# Fitting a helical minibinder to FlgN

A binding site built from helices poses a problem of mixed chemistry. Its nonpolar side chains favor burial, while the charged and polar groups among them give up water readily only if offered other partners. The target here was such a surface on the flagellar protein FlgN from Planctomycetota, and the binder was a two-helix minibinder of 63 residues.

Target sequence, possibly a single domain of the protein: METAWESEIAAFLAHLSNVQQKTLDVLTRKGRLLAAADTAGLAALEGEEEELIAGLQDCLRRREELLDRAGQEGLPSQNVRQLAQAVGGRPPSPLDDQMRRAAHRGRLLQHQSLVNWVLAQKTLIHLSQLLEIIATGGRLQPTYHKDSAIQATGALVDHAA

Starting binder: MDIKEEIEKKVKKFEKKMKKLLKKLKKSGNPKLAQAIGLIEMELNTIKFIVKIYKLLKKEKKK

Computed backbone of the complex, before any changes:
């Protein structure tokens, strides 16, 4: 006898797995493109970014709704694993495989997200340096050095004294 | 918590500085500076996306 709960959890996990796969692919590609400063490649992925954000937000919403209904029915509602174990009956349950796959992809996503976070911090420092060079270029003395961005930075330091 | 708040604050401060500079540079009409601004904007948008995904994945940490 299948339950409505088993069916709903399975549908949620299938949807989650799909969104996780797409997110991992885009994060991996974005990380590589950012490290290479490939701005054309980054621009090509912009449409996928909006779809991924919407998909992740939808997964969070569906999870909240699922757990909220479980709690109102007196079922475990702290997380999807707890709920699935309560409604899945005797092991091995088909939900066990789906949950293991989702947990595995979740760990891969957290790892890739952390890698991209570190890269984003490095990139932001680099962009800050570029922005300062652009900002000082408007105050560069022509007789100082006409062809050096490093000299522009040095001229700003001398000028500030 | 500290680390998450620090990068978001740095991104917001950078975005404000960049937008002020971009506004000034667009008035000057220099094509090479406009191109440089566009490249910086694309990389900043990628950073913002990475931060937003990181935040969403943290909310998903309990399954």
């Amino acid at each position: 006898m299948e339950t409505a709960w088993e069916s709903e959890i399975a549908a949620f996990l299938a949807h989650l797995s799909n969104v996780q796969q797409k997110t991992l692919d885009v994060l991996t590609r974005k990380g590589r493109l950012l490290a290479a400063a490939d701005t054309a490649g980054l621009a090509a992925l912009e449409g996928e970014e909006e779809e991924l954000i919407a998909g992740l937000q939808d997964c969070l919403r569906r999870r909240e709704e699922l757990l909220d209904r479980a709690g109102q029915e007196g079922l475990p509602s702290q997380n999807v694993r707890q709920l699935a174990q309560a409604v899945g009956g005797r092991p091995p349950s088909p939900l066990d495989d789906q949950m293991r796959r989702a947990a595995h992809r979740g760990r891969l996503l957290q790892h890739q997200s952390l890698v991209n976070w570190v890269l984003a911090q490095k990139t932001l420092i680099h962009l800050s340096q570029l922005l300062e060079i652009i900002a000082t270029g408007g105050r560069l003395q022509p007789t100082y050095h006409k062809d050096s961005a490093i000299q522009a930075t040095g001229a700003l330091v001398d000028h500030a004294a | 918590m500290d680390i998450k708040e620090e990068i978001e604050k740095k991104v917001k401060k950078f975005e404000k500085k960049m937008k002020k500079l971009l506004k000034k540079l667009k008035k000057s009409g220099n094509p090479k500076l406009a191109q440089a601004i566009g490249l910086i904007e694309m990389e900043l948008n990628t950073i913002k996306f990475i931060v937003k995904i990181y935040k969403l994945l943290k909310k998903e940490k309990k399954k």

All structures and outcomes described here were computed predictions of the interface, not measurements.

At the start, the binder's first helix lay along the target from Trp117 to Ala135. Its second helix ran from target Thr39 and Leu127 at one end to target Leu60 and Leu109 at the other. This binder served as the first running best.

## 1. p.Lys59Pro and p.Lys62Glu

Introduced into the binder, p.Lys59Pro and p.Lys62Glu compromised predicted affinity. Late in the second helix, Lys59 had rested on target Leu60. Proline kept no stable contact, while Glu62, replacing an unengaged lysine, only grazed the target around Arg81. The binder shifted, and its Phe14 left target Leu127, Ser128 and Leu131 for Trp117 and Gln121. Proline, lacking a backbone amide hydrogen, may have disturbed the helix. Neither substitution was kept.

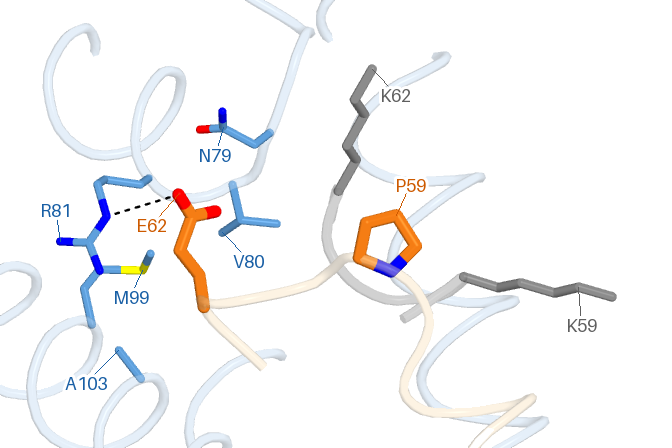
Substitutions p.Lys59Pro and p.Lys62Glu near target Asn79, Val80 and Arg81, with the old binder laid onto the new pose, old side chains gray, new ones orange and target residues blue. In every panel, a dashed line is a polar contact in that particular model; a bond that most other predictions lack is treated as absent in the text.

## 2. p.Leu25Ala and p.Ile40Trp

The form carrying p.Leu25Ala and p.Ile40Trp was predicted to grip the target less tightly. Leu25 in the first helix had brushed target Ile134, and Ile40 in the second had lain against target Leu127. The altered binder could not be placed reliably, so crowding by the bulky indole remained a conjecture. The pair was dropped.

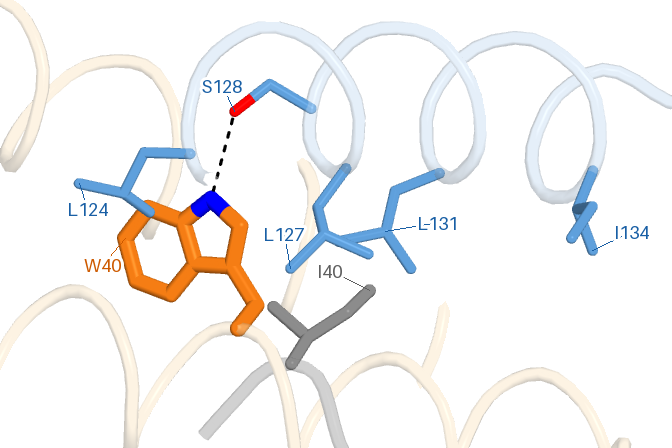
Substitution p.Ile40Trp with target Leu124, Leu127, Ser128, Leu131 and Ile134.

## 3. p.Leu39Tyr and p.Leu56Arg

With p.Leu39Tyr and p.Leu56Arg, the binder was expected to bind far more loosely. On the second helix, Leu39 had met target Thr39, and Leu56 had nestled against target Ile53, Leu56 and Gln57. No trustworthy arrangement of the new complex emerged. A charge in that largely aliphatic patch was a plausible liability, although the tyrosine could also have contributed. The starting binder remained the running best.

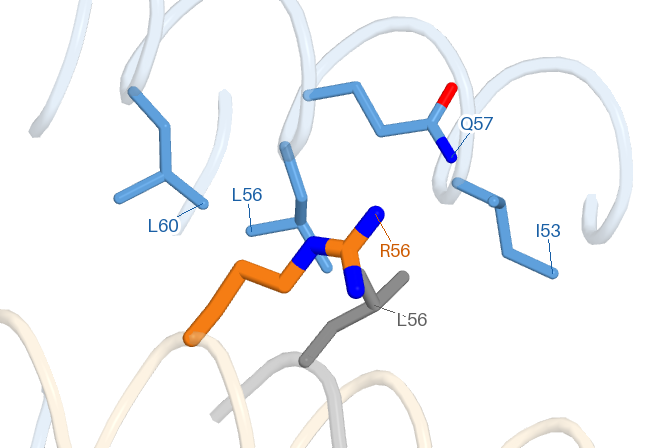
Substitution p.Leu56Arg with target Ile53, Leu56, Gln57 and Leu60.

## 4. p.Thr46Ser and p.Glu60Leu

The combination of p.Thr46Ser and p.Glu60Leu was classed by prediction as affinity-enhancing. Midway along the second helix, Thr46 had touched target Leu34 and Leu42; serine kept the latter and hydrogen-bonded to target Lys30. Binder Glu60 had only skirted a nonpolar patch, whereas leucine settled against target Leu16, Cys59 and Leu60, presumably because it was easier to bury than a carboxylate. Either change could have helped, and both entered the running best.

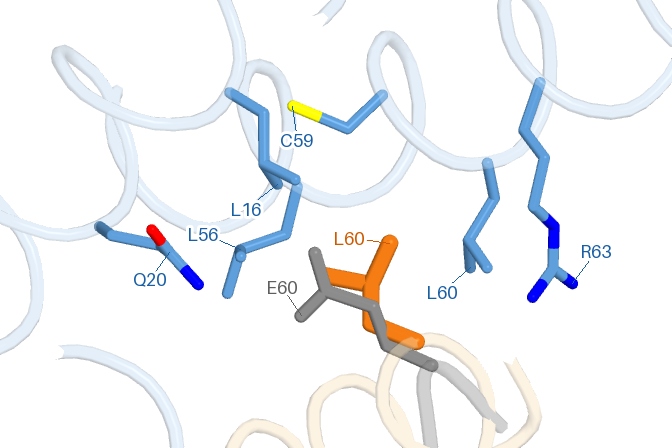
Substitution p.Glu60Leu with target Leu16, Leu56, Cys59 and Leu60.

## 5. p.Leu33Gly and p.Leu56Met

Against the target, p.Leu33Gly with p.Leu56Met made for a worse predicted binder. Glycine gave up the contact that Leu33 had made with target Ile134 and may have loosened the start of the second helix. Met56 kept target Ile53 and Leu56 but exchanged Gln57 for Leu60. The binder also moved, drawing its Ile3 and Lys4 off target Trp117. Neither change was retained.

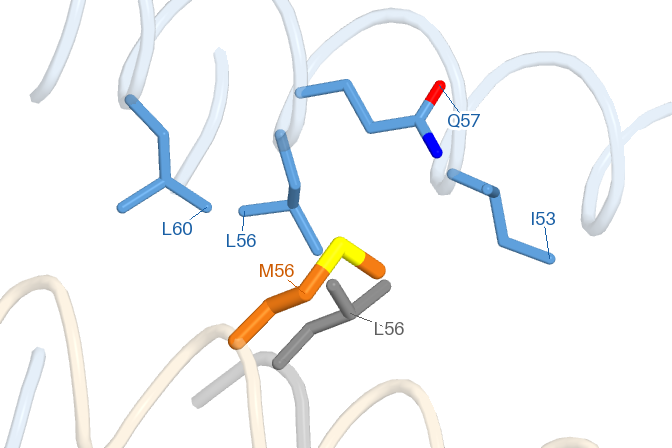
Substitution p.Leu56Met with target Ile53, Leu56, Gln57 and Leu60.

## 6. p.Phe14Ile and p.Leu60Arg

Introducing p.Phe14Ile and p.Leu60Arg lowered computed affinity. The first helix's Phe14 had spanned target Leu124, Leu127, Ser128 and Leu131, but isoleucine reached only Leu124 and Leu131. Arg60 stayed on target Leu16 and Leu60 while losing Cys59. Reduced coverage and a charge beside leucines were both credible costs, and the design was set aside.

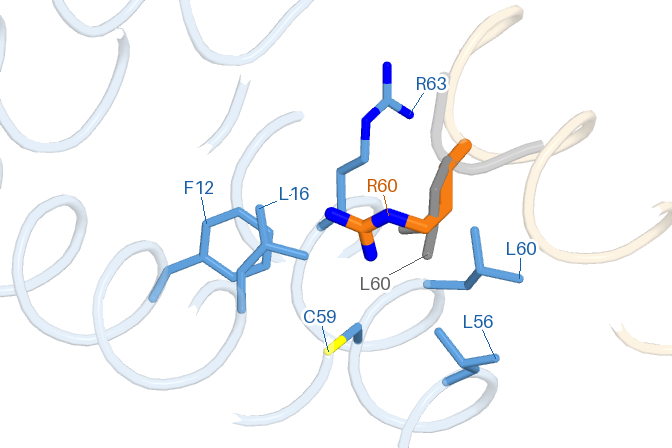
Substitution p.Leu60Arg with target Leu16, Cys59, Leu60 and Arg63.

## 7. p.Leu21Ala and p.Lys52Phe

The p.Leu21Ala and p.Lys52Phe form had a weaker modelled grip. In the first helix, Leu21 had reached target Leu131, Ile134 and Ala135, of which alanine retained only Leu131. In the second, Phe52 lay on target Ile53 just as lysine had. The ring apparently offered little to offset the lost packing, and the running best stood.

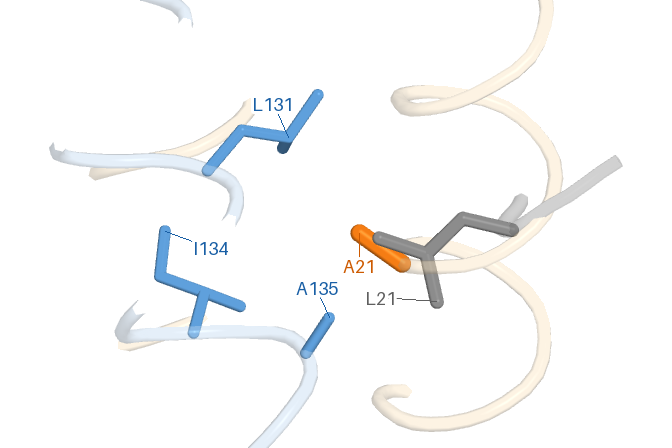
Substitution p.Leu21Ala with target Leu131, Ile134 and Ala135.

## 8. p.Leu21Ala and p.Leu44Tyr

When p.Leu21Ala was paired with p.Leu44Tyr, predicted binding was again looser. Ala21 once more touched only target Leu131. Leu44 on the second helix had skimmed target Leu124 and Leu127, and tyrosine merely skimmed Leu127. The repeated result cast suspicion on shortening binder Leu21, though that change was never tested alone. This pair was also discarded.

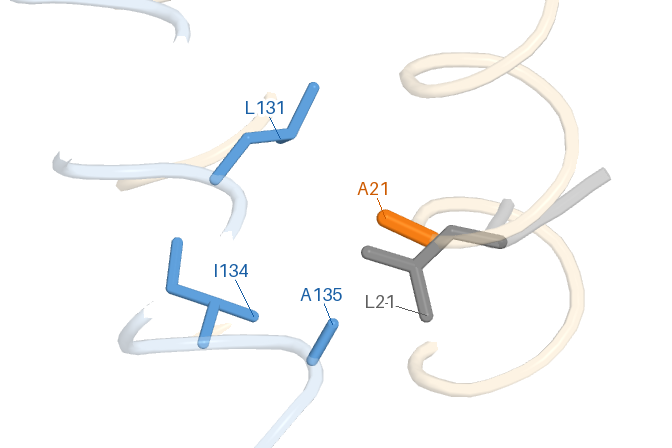
Substitution p.Leu21Ala in this design, beside target Leu131, Ile134 and Ala135.

## 9. p.Lys62Glu

Alone, p.Lys62Glu was computed to be roughly affinity-neutral. Lys62, near the binder's C terminus, had no lasting partner, and glutamate made only glancing contact with target Arg63 despite their opposite charges. This pointed to proline as the likelier cost in design 1, although the background had since changed. The substitution was not adopted.

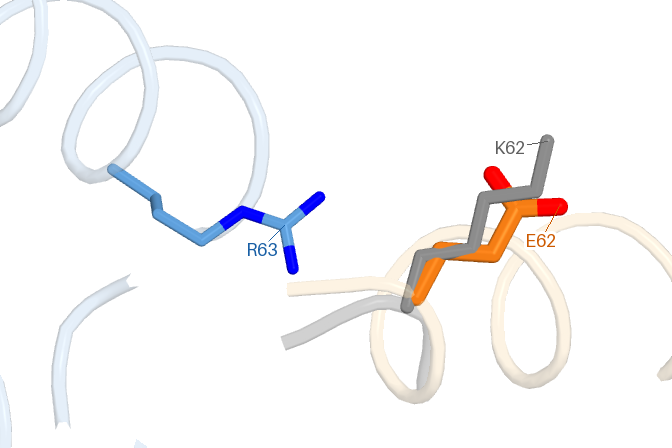
Substitution p.Lys62Glu with target Arg63.

## 10. p.Glu43Tyr

Against the target, p.Glu43Tyr made for a far better predicted binder. Glu43 on the second helix had lain against target Thr39 and Leu127. Tyrosine lodged among target Leu34, Ala37, Leu42, Ala120, Thr123 and Leu124, and hydrogen-bonded to the backbone of Leu34 and Ala37. It seemed to meet both needs of this pocket, with a ring for the nonpolar walls and a hydroxyl for the main chain.

The binder repositioned as well: its Val11 and Phe14 took over target Trp117 from Ile3, Lys4 and Ile7, with Ile7 moving to target Leu114. This design became the running best.

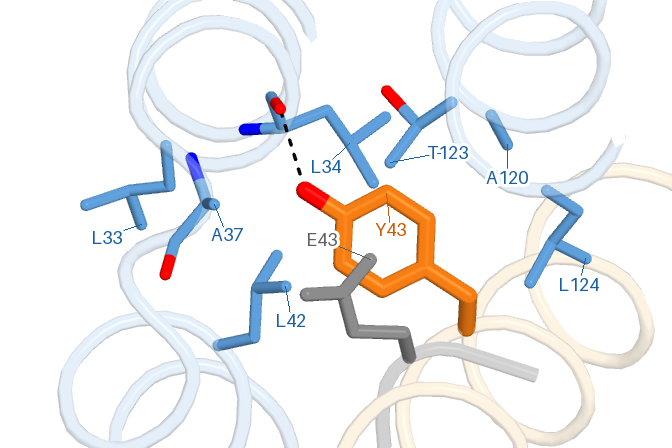
Substitution p.Glu43Tyr with target Leu34, Ala37, Leu42, Ala120, Thr123 and Leu124.

## 11. p.Phe49Leu and p.Lys52Asn

Placed in the second helix, p.Phe49Leu and p.Lys52Asn reduced expected affinity. Phe49 had covered target Glu46, Glu49, Glu50 and Ile53, while leucine met only Glu49. Asn52 preserved the lysine's contact with target Ile53. Even glutamates offer methylene groups for packing, and the broad ring probably used them better. Neither substitution went forward.

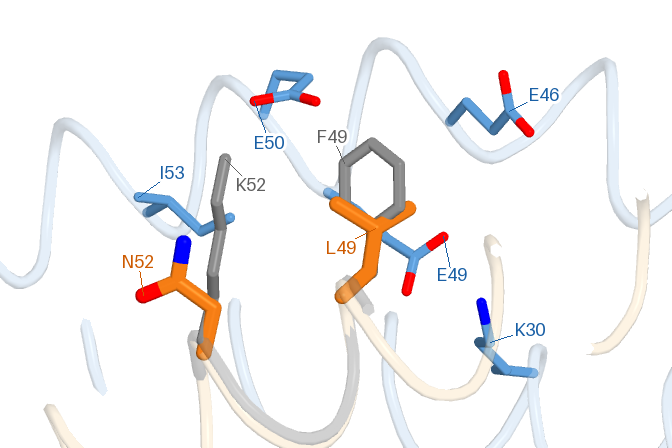
Substitutions p.Phe49Leu and p.Lys52Asn with target Glu46, Glu49, Glu50 and Ile53.

## 12. p.Phe49Gly and p.Lys63Glu

The form bearing p.Phe49Gly and p.Lys63Glu was modelled as holding the target less tightly. Glycine surrendered the ring's packing and scarcely reached target Lys30 and Glu49. The binder's terminal residue traded contact with target Arg63 for a backbone hydrogen bond with target Arg81, and binder Lys59 and Leu60 lost their backbone bonds with Arg63. Either site could have explained the decline, and the running best was unchanged.

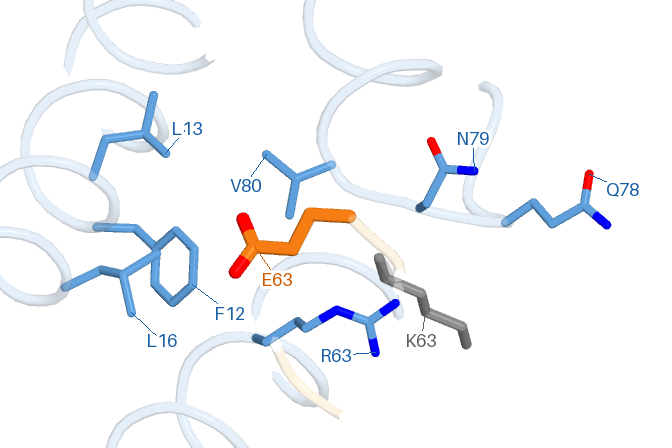
Substitution p.Lys63Glu with target Leu16, Arg63, Gln78, Asn79 and Val80.

## 13. p.Ile7Phe and p.Ser46Met

With p.Ile7Phe and p.Ser46Met, computed binding loosened. Ile7 had touched target Leu114, whereas phenylalanine lay against target Trp117, Ala120, Gln121 and Leu124. Met46 replaced the serine's hydrogen bond to target Lys30 with packing against Lys30, Leu34 and Leu42. The binder shifted, and its Val11 and Phe14 left target Trp117, so local gains may have come at the expense of the overall fit. Both changes were abandoned.

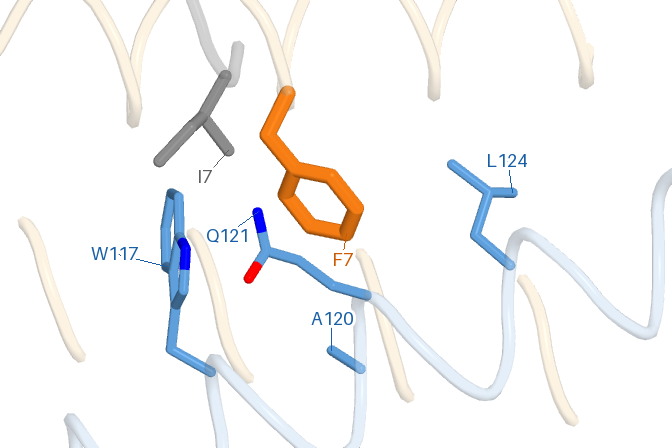
Substitution p.Ile7Phe with target Trp117, Ala120, Gln121 and Leu124, the old binder laid onto the new pose.

## 14. p.Leu25Arg

The single substitution p.Leu25Arg was predicted to be affinity-reducing. Leu25, late in the first helix, had by now been resting on target Leu131; arginine met target Ala135 instead. Other contacts rearranged, with binder Leu21 taking up target Leu131 and binder Met18 losing target Leu124. This nonpolar stretch appeared to suit leucine better than a long, charged side chain, and Leu25 stayed.

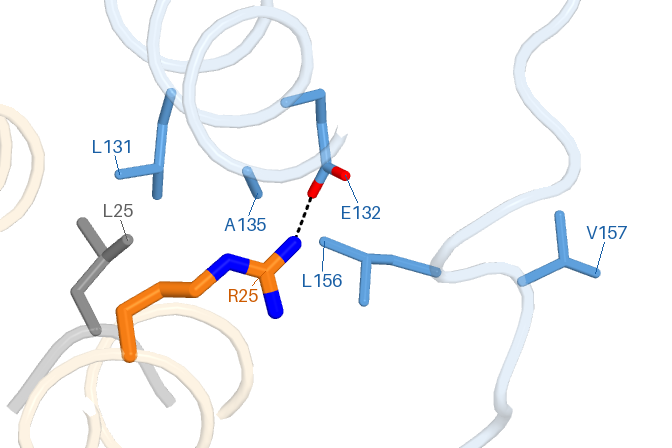
Substitution p.Leu25Arg with target Leu131, Glu132 and Ala135.

## 15. p.Ser46Phe and p.Leu57Glu

Together, p.Ser46Phe and p.Leu57Glu made for a far worse modelled binder. Phe46 touched target Lys30 without the serine's hydrogen bond. Farther along the second helix, Leu57 had bridged target Leu56 and Leu109, whereas glutamate met Gly106 and Leu109. Binder Tyr43 also lost its bond to the backbone of target Leu34. Bulk a turn away from the tyrosine and a carboxylate among leucines were both plausible causes. Neither was kept.

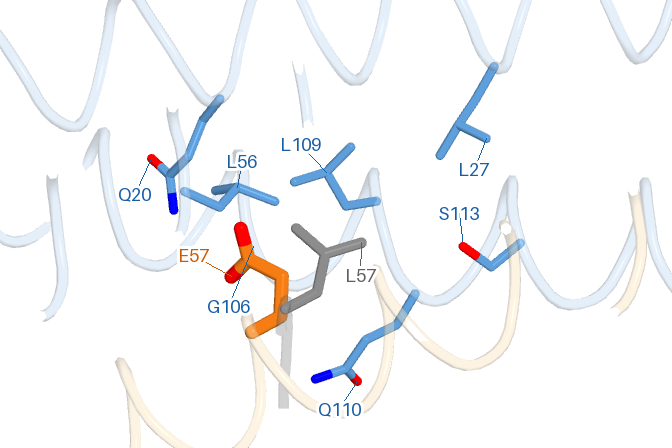
Substitution p.Leu57Glu with target Leu27, Leu56, Gly106 and Leu109.

## 16. p.Lys24Glu and p.Tyr43Met

Introduced together, p.Lys24Glu and p.Tyr43Met compromised predicted affinity. Position 24 in the first helix had no persistent target contact with either side chain. Met43 retained target Leu34, Ala120, Thr123 and Leu124, but lost Ala37, Leu42 and the tyrosine's hydrogen bonds. This suggested that nonpolar filling alone served the pocket less well, though an effect of the charge reversal was not excluded. The running best stood.

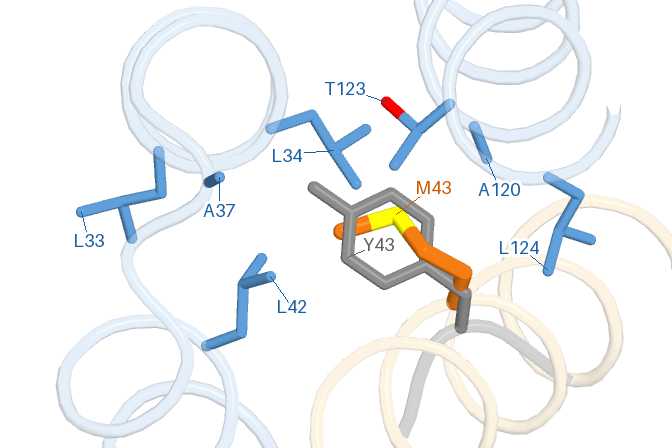
Substitution p.Tyr43Met with target Leu34, Ala37, Leu42, Ala120, Thr123 and Leu124.

## 17. p.Lys10Glu and p.Met42Gln

The p.Lys10Glu and p.Met42Gln form was predicted to grip the target more tightly. On the second helix, Gln42 kept the methionine's packing against target Thr39, Leu42 and Ala43 and added a hydrogen bond to target Glu46. On the first, Glu10 brushed target Trp117, where lysine had been unengaged. An amide donating to a carboxylate offered the clearer explanation, but the effects were not separated. Both substitutions joined the running best.

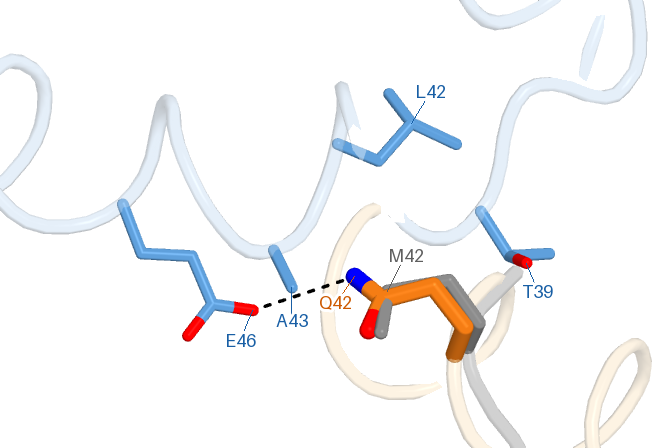
Substitution p.Met42Gln with target Thr39, Leu42, Ala43 and Glu46.

## 18. p.Val11Ala and p.Met18Gln

With p.Val11Ala and p.Met18Gln in the first helix, binding was expected to be looser. Ala11 still touched target Trp117, and Gln18 kept target Leu124 while adding a hydrogen bond to target Ser128. Elsewhere, some packing was gained and some lost, and binder Ser46 gave up its backbone hydrogen bond with target Lys30. These mixed contacts did not clearly explain the result. The pair was not retained.

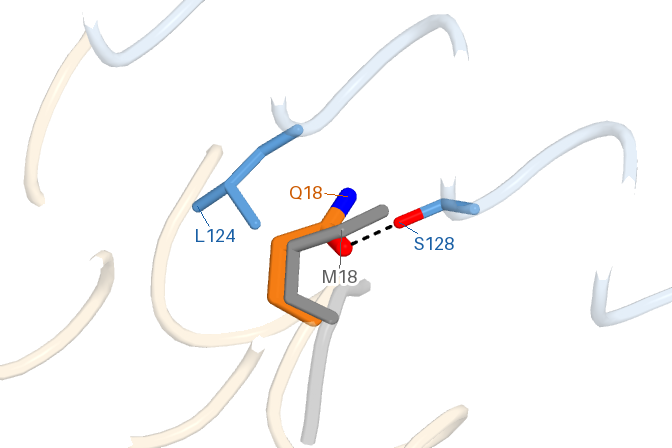
Substitution p.Met18Gln with target Leu124 and Ser128.

## What the target asked of a binder

Design 17 was the best overall, with a confidently modelled interface and far better predicted binding than the start. It carried p.Lys10Glu, p.Met42Gln, p.Glu43Tyr, p.Thr46Ser and p.Glu60Leu.

Final binder: MDIKEEIEKEVKKFEKKMKKLLKKLKKSGNPKLAQAIGLIEQYLNSIKFIVKIYKLLKKLKKK

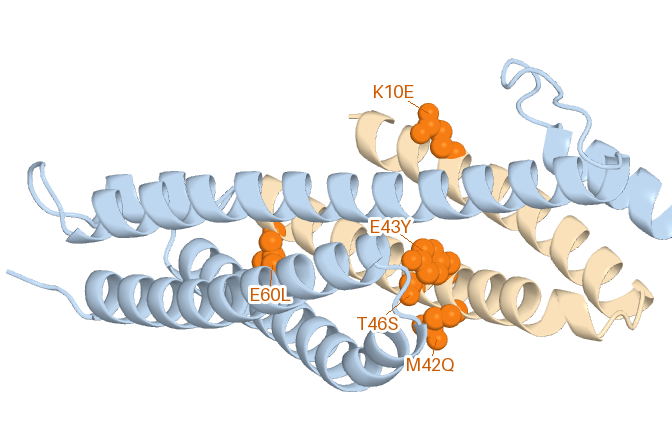
The whole final complex, with the target pale blue, the binder pale orange and side chains that differ from the start as orange spheres.

The predictions most clearly favored tyrosine at binder position 43, where it packed between target Leu34 and Leu124 and bonded to the target backbone. Nearby, on the evidence of paired substitutions, they favored glutamine at 42 facing target Glu46, a small polar serine at 46 facing target Lys30, and an aromatic ring at 49.

Elsewhere the preference was largely nonpolar. Binder leucines 56, 57 and 60 covered the patch formed by target Leu16, Ile53, Leu56, Leu60 and Leu109. Along the first helix, Ile7, Val11, Phe14, Met18, Leu21 and Leu25 followed the target from Leu114 to Leu131.

The predictions disfavored arginine at binder position 25. With less certainty about individual causes, they also disfavored charges at 56, 57 and 60, smaller side chains at 14, 21 and 49, added bulk at 40 and 46, and proline or glycine within the second helix. Overall, they favored hydrogen bonds added where the surrounding nonpolar fit was preserved.